# Exploring a minibinder's interface with thioredoxin

The starting design is a helical minibinder of 94 residues, modelled against bacterial thioredoxin, a small protein that reduces disulfide bonds. All structures and binding outcomes here are computational predictions, not measurements.

Target sequence: MAILHVTTENFEKEVLQSKEPVLVDFWATWCGPCKALGPILEEVDAELSGKVKVAKINIDEEEALASQFRVMSIPTLLLFKDGKVVNKSVGLAPKDEVLEFAKS

Starting design: SEEIEEEVERMLEQLDEETLEEILEVFEEYGDMGLSIKEWIEKMKEVMLEYIEKVKDEELRERLKKALEEHPKEMLFTLADKVRKRLKEIRKAR

This is the structural model for those sequences.
Amino acid sequence: MAILHVTTENFEKEVLQSKEPVLVDFWATWCGPCKALGPILEEVDAELSGKVKVAKINIDEEEALASQFRVMSIPTLLLFKDGKVVNKSVGLAPKDEVLEFAKS
Amino acid sequence: SEEIEEEVERMLEQLDEETLEEILEVFEEYGDMGLSIKEWIEKMKEVMLEYIEKVKDEELRERLKKALEEHPKEMLFTLADKVRKRLKEIRKAR
């Protein structure tokens, strides 16, 4: 299953109202480290299917969401549980660290 | 872009640890003010020009100024990521 692309229109439903924890990646097309994180997130998504939902937010398309969550560095991962941010990871990280973050 | 990332890395290599710490503190302070990205860009451009002037390599300094003017969002977000990483590496190496 492809990683979900989240926008202002579906953010409430897909992230805030999710029954699963949601790992949200804030990224942009011009961000080299963000591109390197993409394949890692695909692997994490596959391994945590049914346990943690993985989603991506493009900050060029969704500046308001990035501003709302005070994302001023990318890549940034936010972990949402029950509609609240419970953890934040800034910068490119290896798969093991992303998995540990997603389960935190 | 790869070019902007390389230029920012070269900038940070030419700045001392104290200056890098100041830059990180500015990013953290302005990041916590609740500014929109547009407002944040406007304020950070002014502040970062002062730090770019501390770069001794004249050719690099001019390329950094051009990148900041032409691609401020990309430049500033890249700088924020790289300064945090650079300081973490310096502190870890001690």
């Amino acid at each position: 299953m492809a990683i979900l692309h989240v926008t202002t229109e579906n953010f409430e439903k897909e992230v805030l109202q999710s029954k699963e924890p949601v790992l949200v990646d804030f990224w942009a097309t011009w961000c080299g480290p963000c591109k390197a994180l993409g394949p890692i997130l695909e692997e994490v998504d596959a391994e945590l299917s049914g346990k943690v939902k993985v989603a991506k937010i493009n900050i060029d398309e969704e500046e308001a969401l990035a501003s709302q969550f005070r994302v001023m560095s990318i890549p940034t991962l936010l972990l949402f549980k029950d509609g609240k941010v419970v953890n934040k990871s800034v910068g490119l990280a290896p798969k093991d660290e992303v998995l540990e973050f997603a389960k935190s | 872009s790869e070019e902007i990332e390389e230029e920012v890395e070269r900038m940070l290599e030419q700045l001392d640890e104290e200056t890098l710490e100041e830059i990180l503190e500015v990013f953290e302070e302005y990041g916590d003010m609740g500014l929109s990205i547009k407002e944040w860009i406007e304020k950070m451009k002014e502040v970062m020009l002062e730090y770019i002037e501390k770069v001794k390599d004249e050719e690099l300094r001019e390329r950094l100024k051009k990148a900041l003017e032409e691609h401020p969002k990309e430049m500033l977000f890249t700088l924020a990521d790289k300064v945090r990483k650079r300081l973490k590496e310096i502190r870890k190496a001690r």

The binder's fifth helix lies across the target. From it, F77 reaches into a largely hydrophobic patch formed by target W30, I59, M72, S73 and I74. Binder K73 and E74 also lean on W30, with K73 forming salt bridges to target D60 and E63, while binder R84 meets target V90.

From the third helix, I37 and W40 rest on target M72. Elsewhere, binder S1, E5 and D32 make hydrogen bonds to target W30, G32 and R70, respectively. This design is the first lead, and each new design is built from and compared with the current lead.

## E74D and R84H

Binder E74, which rests on target W30, is shortened to aspartate. Histidine replaces binder R84, which lies against target V90 and hydrogen-bonds to its backbone.

The design ranks far lower, and the binder cannot be placed reliably. The shorter side chains may fall short of their partners, but their effects cannot be separated.

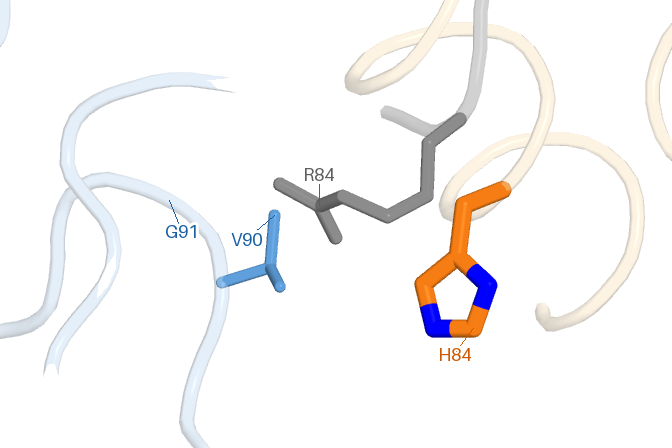
R84H beside target V90 and G91, with the old side chain in gray, the new one in orange and target residues in blue. These views use one predicted model apiece and draw its polar contacts as dashes; the text follows the consensus of the predictions, so the two can differ.

## D32L and I37E

Binder D32, which has a backbone hydrogen bond with target R70, becomes leucine. Binder I37, which touches target E63 and M72 and has a backbone hydrogen bond with S67, becomes glutamate.

Together they are predicted to impair binding severely, leaving no dependable pose. A new negative charge near target E63 could be responsible, as could the loss of one near R70.

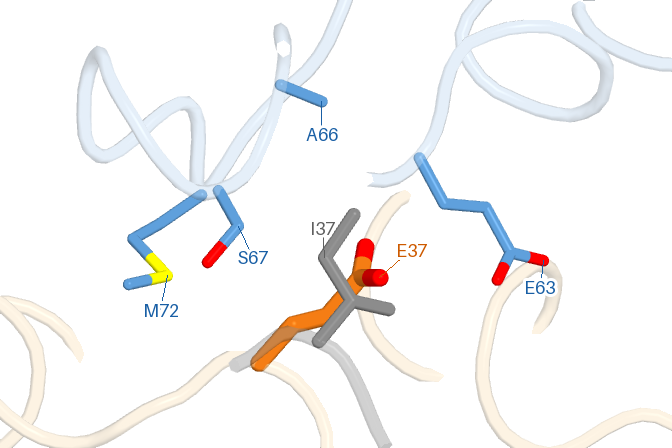
I37E with target E63, A66, S67 and M72.

## K73H

Histidine takes the place of binder K73, which lies along target W30 and pairs with the acidic D60 and E63.

This substitution is predicted to be strongly deleterious, and the binder's position becomes uncertain. Histidine is shorter than lysine and mostly uncharged at neutral pH, so it probably cannot sustain the salt bridges.

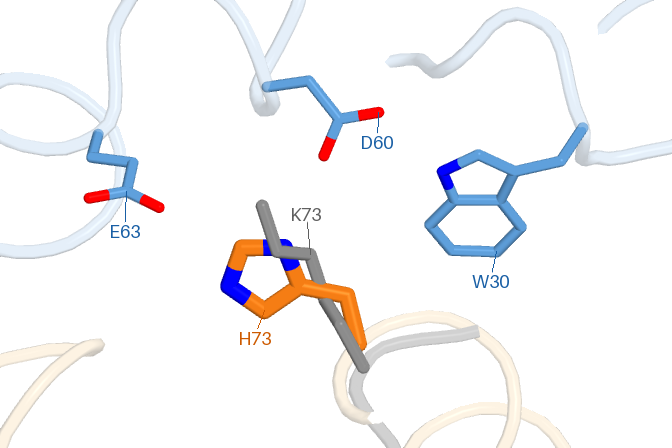
K73H with target W30, D60 and E63.

## E74D and F77Y

This design shortens binder E74, next to target W30, and adds a hydroxyl to binder F77, the ring in the hydrophobic patch.

It ranks lower, with no trustworthy arrangement of the complex. Burying a hydroxyl without a hydrogen-bond partner may be costly, although E74D could also contribute.

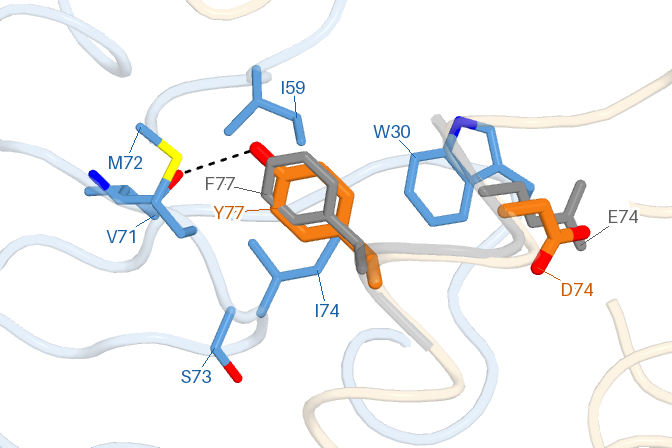
F77Y and E74D with target W30, I59 and V71 through I74.

## L35N

Binder L35 sits in a loop and only grazes target S67 and M72. Here it becomes the polar asparagine.

The change is predicted to diminish binding. N35 finds no consistent partner. Binder I37 trades its contact with target E63 for one with A66, and binder R84 gains a hydrogen bond to target S73. These shifts do not clearly explain the decline.

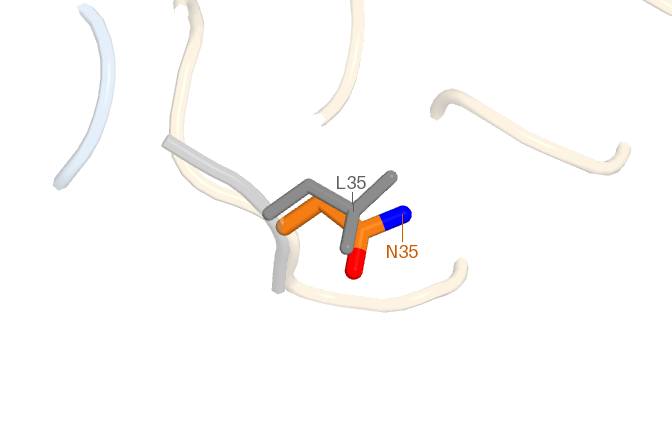
L35N, with no target residue near enough to be drawn.

## E74F

Phenylalanine replaces binder E74, putting an aromatic ring where glutamate meets target W30.

The design ranks lower. F74 still touches W30, binder I37 adds contacts with target A66 and S67, and binder F77 gains a backbone hydrogen bond with target I74. However, binder S1 and E5 lose their hydrogen bonds, and R84 no longer nestles against target V90. The bulky ring may shift the binder at the expense of these outer contacts.

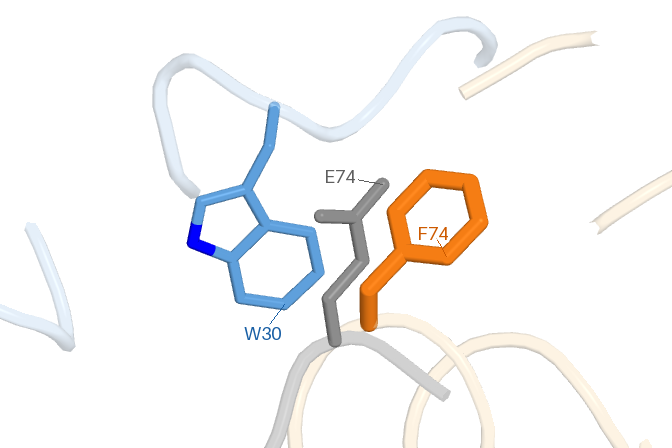
E74F beside target W30.

## F77H

Binder F77, surrounded by target W30, I59, M72, S73 and I74, becomes histidine.

Binding is predicted to diminish sharply, and no convincing pose emerges. Histidine is aromatic too, but its smaller, more polar ring is probably a poor match for this greasy surface.

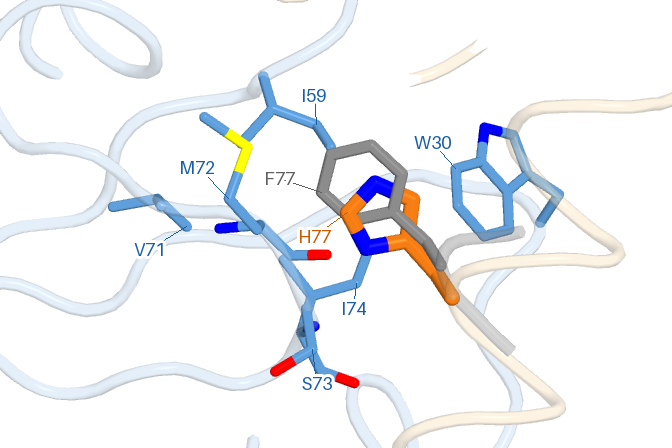
F77H with target W30, I59 and V71 through I74.

## K73E

This substitution reverses the charge of binder K73, the neighbor of target W30 and salt-bridge partner of D60 and E63.

The design ranks far lower and has no reliable placement. Repulsion between the acids is a likely cause. Together with K73H, the result suggests that this position needs a positive charge.

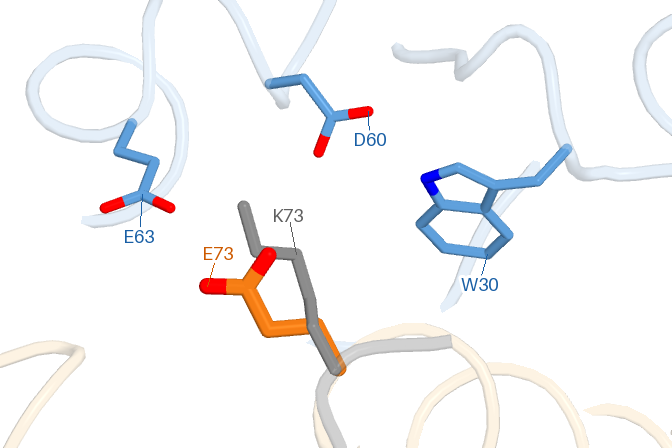
K73E laid onto the earlier design's pose, with target W30, D60 and E63.

## E5S and S36F

Binder E5, in the first helix, hydrogen-bonds to the backbone of target G32 and becomes serine. Binder S36, a loop residue that brushes target S67, becomes phenylalanine.

The pair is predicted to be highly deleterious, and the complex is too uncertain to read contacts from. Serine may not reach G32, or phenylalanine may crowd the loop. The starting design remains the current lead.

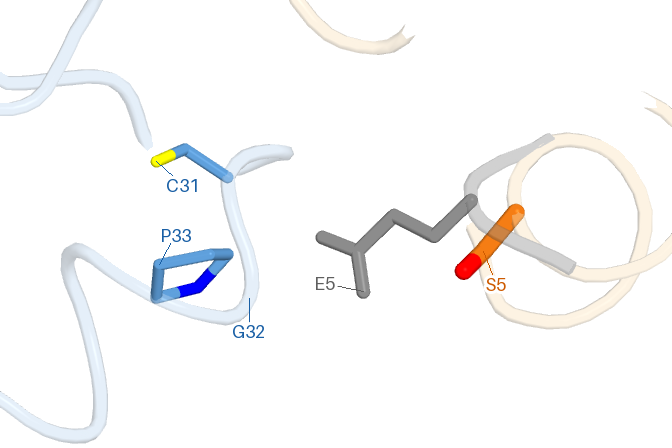
E5S with target C31, G32 and P33.

## I37M

Methionine replaces binder I37, which contacts target E63 and M72 and shares a backbone hydrogen bond with S67.

This substitution is predicted to improve binding, and the design becomes the current lead. M37 keeps the E63 contact and the S67 bond but gives up M72, while binder R84 gains a hydrogen bond to target S73. That bond also appears with L35N, so it is unlikely to be the whole explanation. A flexible, unbranched side chain may simply fit better here.

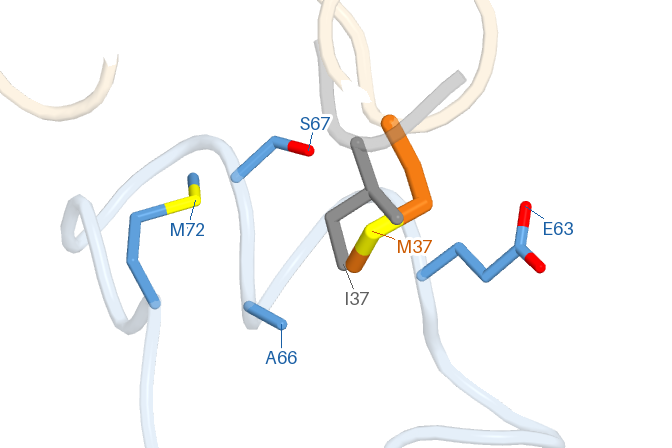
I37M with target E63, A66, S67 and M72.

## A80M

Binder A80, on the fifth helix, sits against target S73. It becomes the much longer methionine.

The design ranks far below the current lead. Despite its size, M80 makes only glancing contact with target M72 and S73. The helix probably approaches too closely here to accommodate a large side chain.

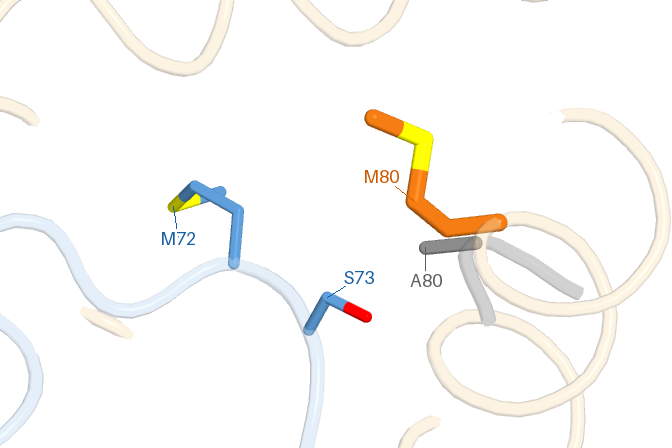
A80M with target M72 and S73.

## G31A and W40F

Binder G31, in the second helix, lightly touches target R70 and M72 and becomes alanine. Binder W40, which rests on M72, shrinks to phenylalanine.

The combination is predicted to boost binding, so both substitutions join I37M in the current lead. A31 now presses against target M72, while F40 only skims it. Alanine may take over some of the packing and also steady its helix, but neither substitution is tested alone, so the credit belongs to the pair.

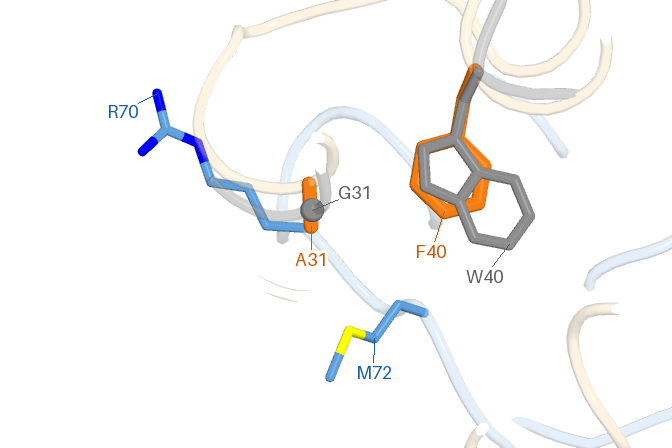
G31A and W40F with target R70 and M72.

## D81N

Binder D81, on the fifth helix, has faint contacts with target P33, S73, I74, P75 and G91. Asparagine keeps roughly its shape but removes its charge.

The substitution is predicted to impair binding greatly. N81 has the same faint contacts, and binder K73 regains contact with target W30, so the contacts do not explain the result. The negative charge may matter in a less direct way.

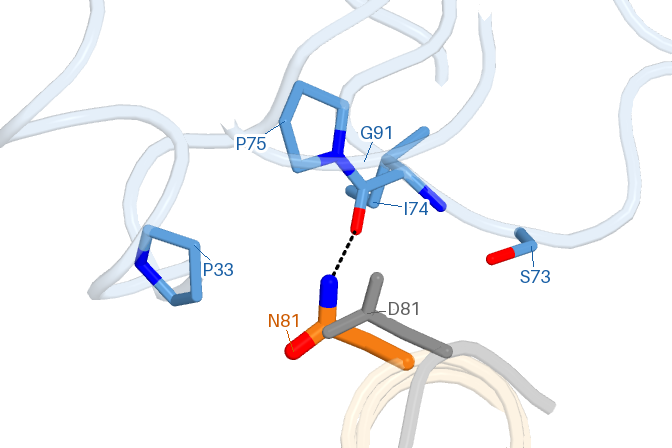
D81N with target P33, S73, I74, P75 and G91.

## E74R and F77L

Binder E74, against target W30, becomes arginine. Leucine replaces binder F77, which in the current lead touches target V71 as well as W30, I59, M72, S73 and I74.

This design ranks much lower. R74 still meets W30, but L77 reaches only W30 and M72. Binder S1 loses its hydrogen bond, and binder F40 gains packing against M72 as binder F27 loses it. An underfilled patch is a plausible cause, though the charge reversal may contribute.

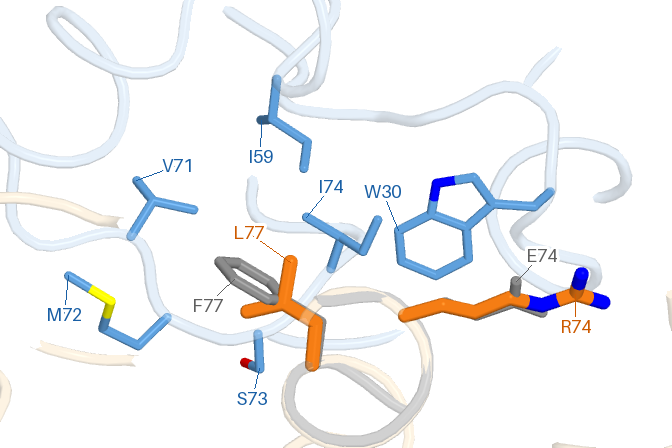
F77L and E74R with target W30, I59 and V71 through I74.

## F77M

Here binder F77 alone changes, swapping its ring in the hydrophobic patch for a flexible methionine.

The swap is predicted to be strongly deleterious. M77 holds on to target W30, I59, M72 and S73 but misses V71 and I74. Hydrophobicity alone appears insufficient, and the broad, flat shape of phenylalanine probably matters too.

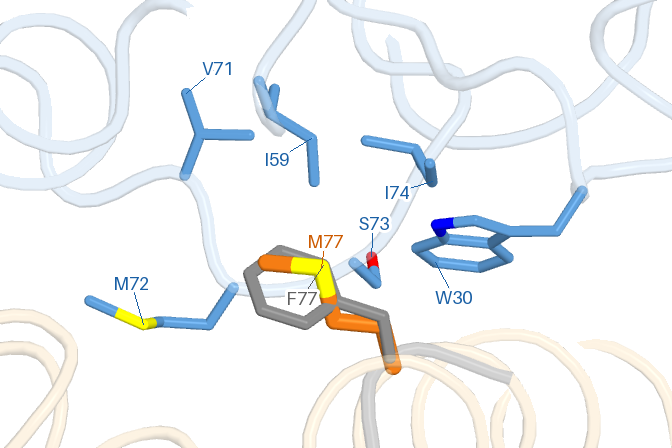
F77M with target W30, I59 and V71 through I74.

## R84I

In the current lead, binder R84 lies against target V90. It becomes isoleucine, a compact nonpolar residue.

The substitution is predicted to be beneficial and is carried forward. I84 keeps the V90 contact, and binder K88, a helical turn further on, gains a hydrogen bond to the V90 backbone. The two seem to divide the work that arginine does in the starting design, with isoleucine matching the nonpolar valine and lysine supplying the polar bond.

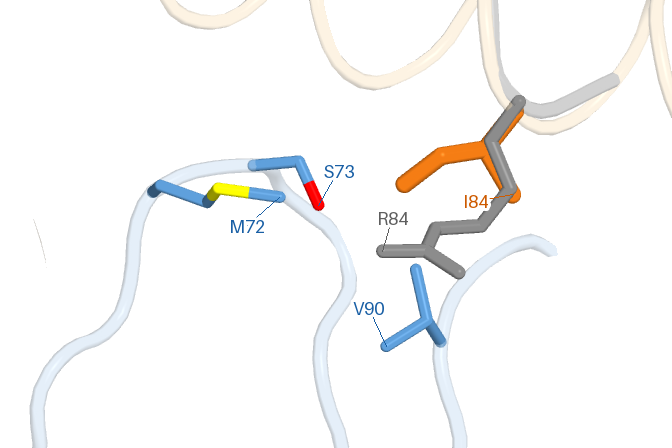
R84I with target M72, S73 and V90.

## The final design: G31A, I37M, W40F and R84I

The best design carries these four substitutions. It ranks far higher than the starting design, and its interface is predicted with confidence.

Final design: SEEIEEEVERMLEQLDEETLEEILEVFEEYADMGLSMKEFIEKMKEVMLEYIEKVKDEELRERLKKALEEHPKEMLFTLADKVIKRLKEIRKAR

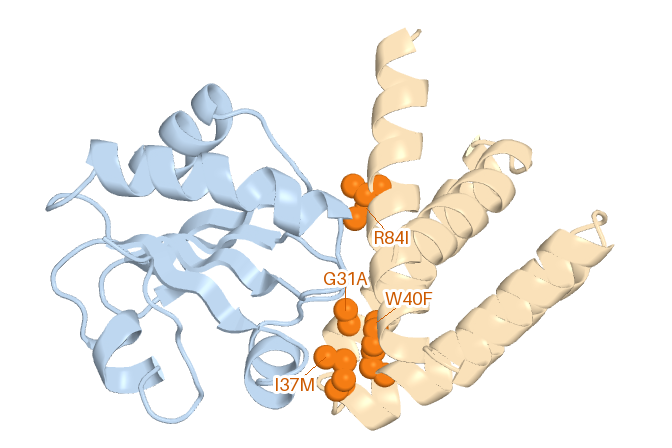
The whole final complex, with the target in pale blue, the binder in pale orange and side chains that differ from the start as orange spheres.

## What this target wants from a binder

The predictions favor phenylalanine at binder position 77, covering the target patch of W30, I59 and V71 through I74. They also favor lysine at binder position 73, facing target D60 and E63. Along the same helix, they prefer a small alanine at 80, aspartate over asparagine at 81, and glutamate over phenylalanine at 74.

Around this core, nonpolar side chains fare well: methionine at binder position 37, alanine at 31 paired with phenylalanine at 40 near target M72, and isoleucine at 84 against target V90. Binder S1, E5, D32 and K88 add polar contacts at the edges, including a salt bridge from D32 to target R70.

The predictions argue against removing the positive charge at binder position 73, putting a polar or flexible residue at 77, or adding bulk at 80. They also urge care with residues that scarcely meet the target, since both L35N and D81N are predicted to weaken binding.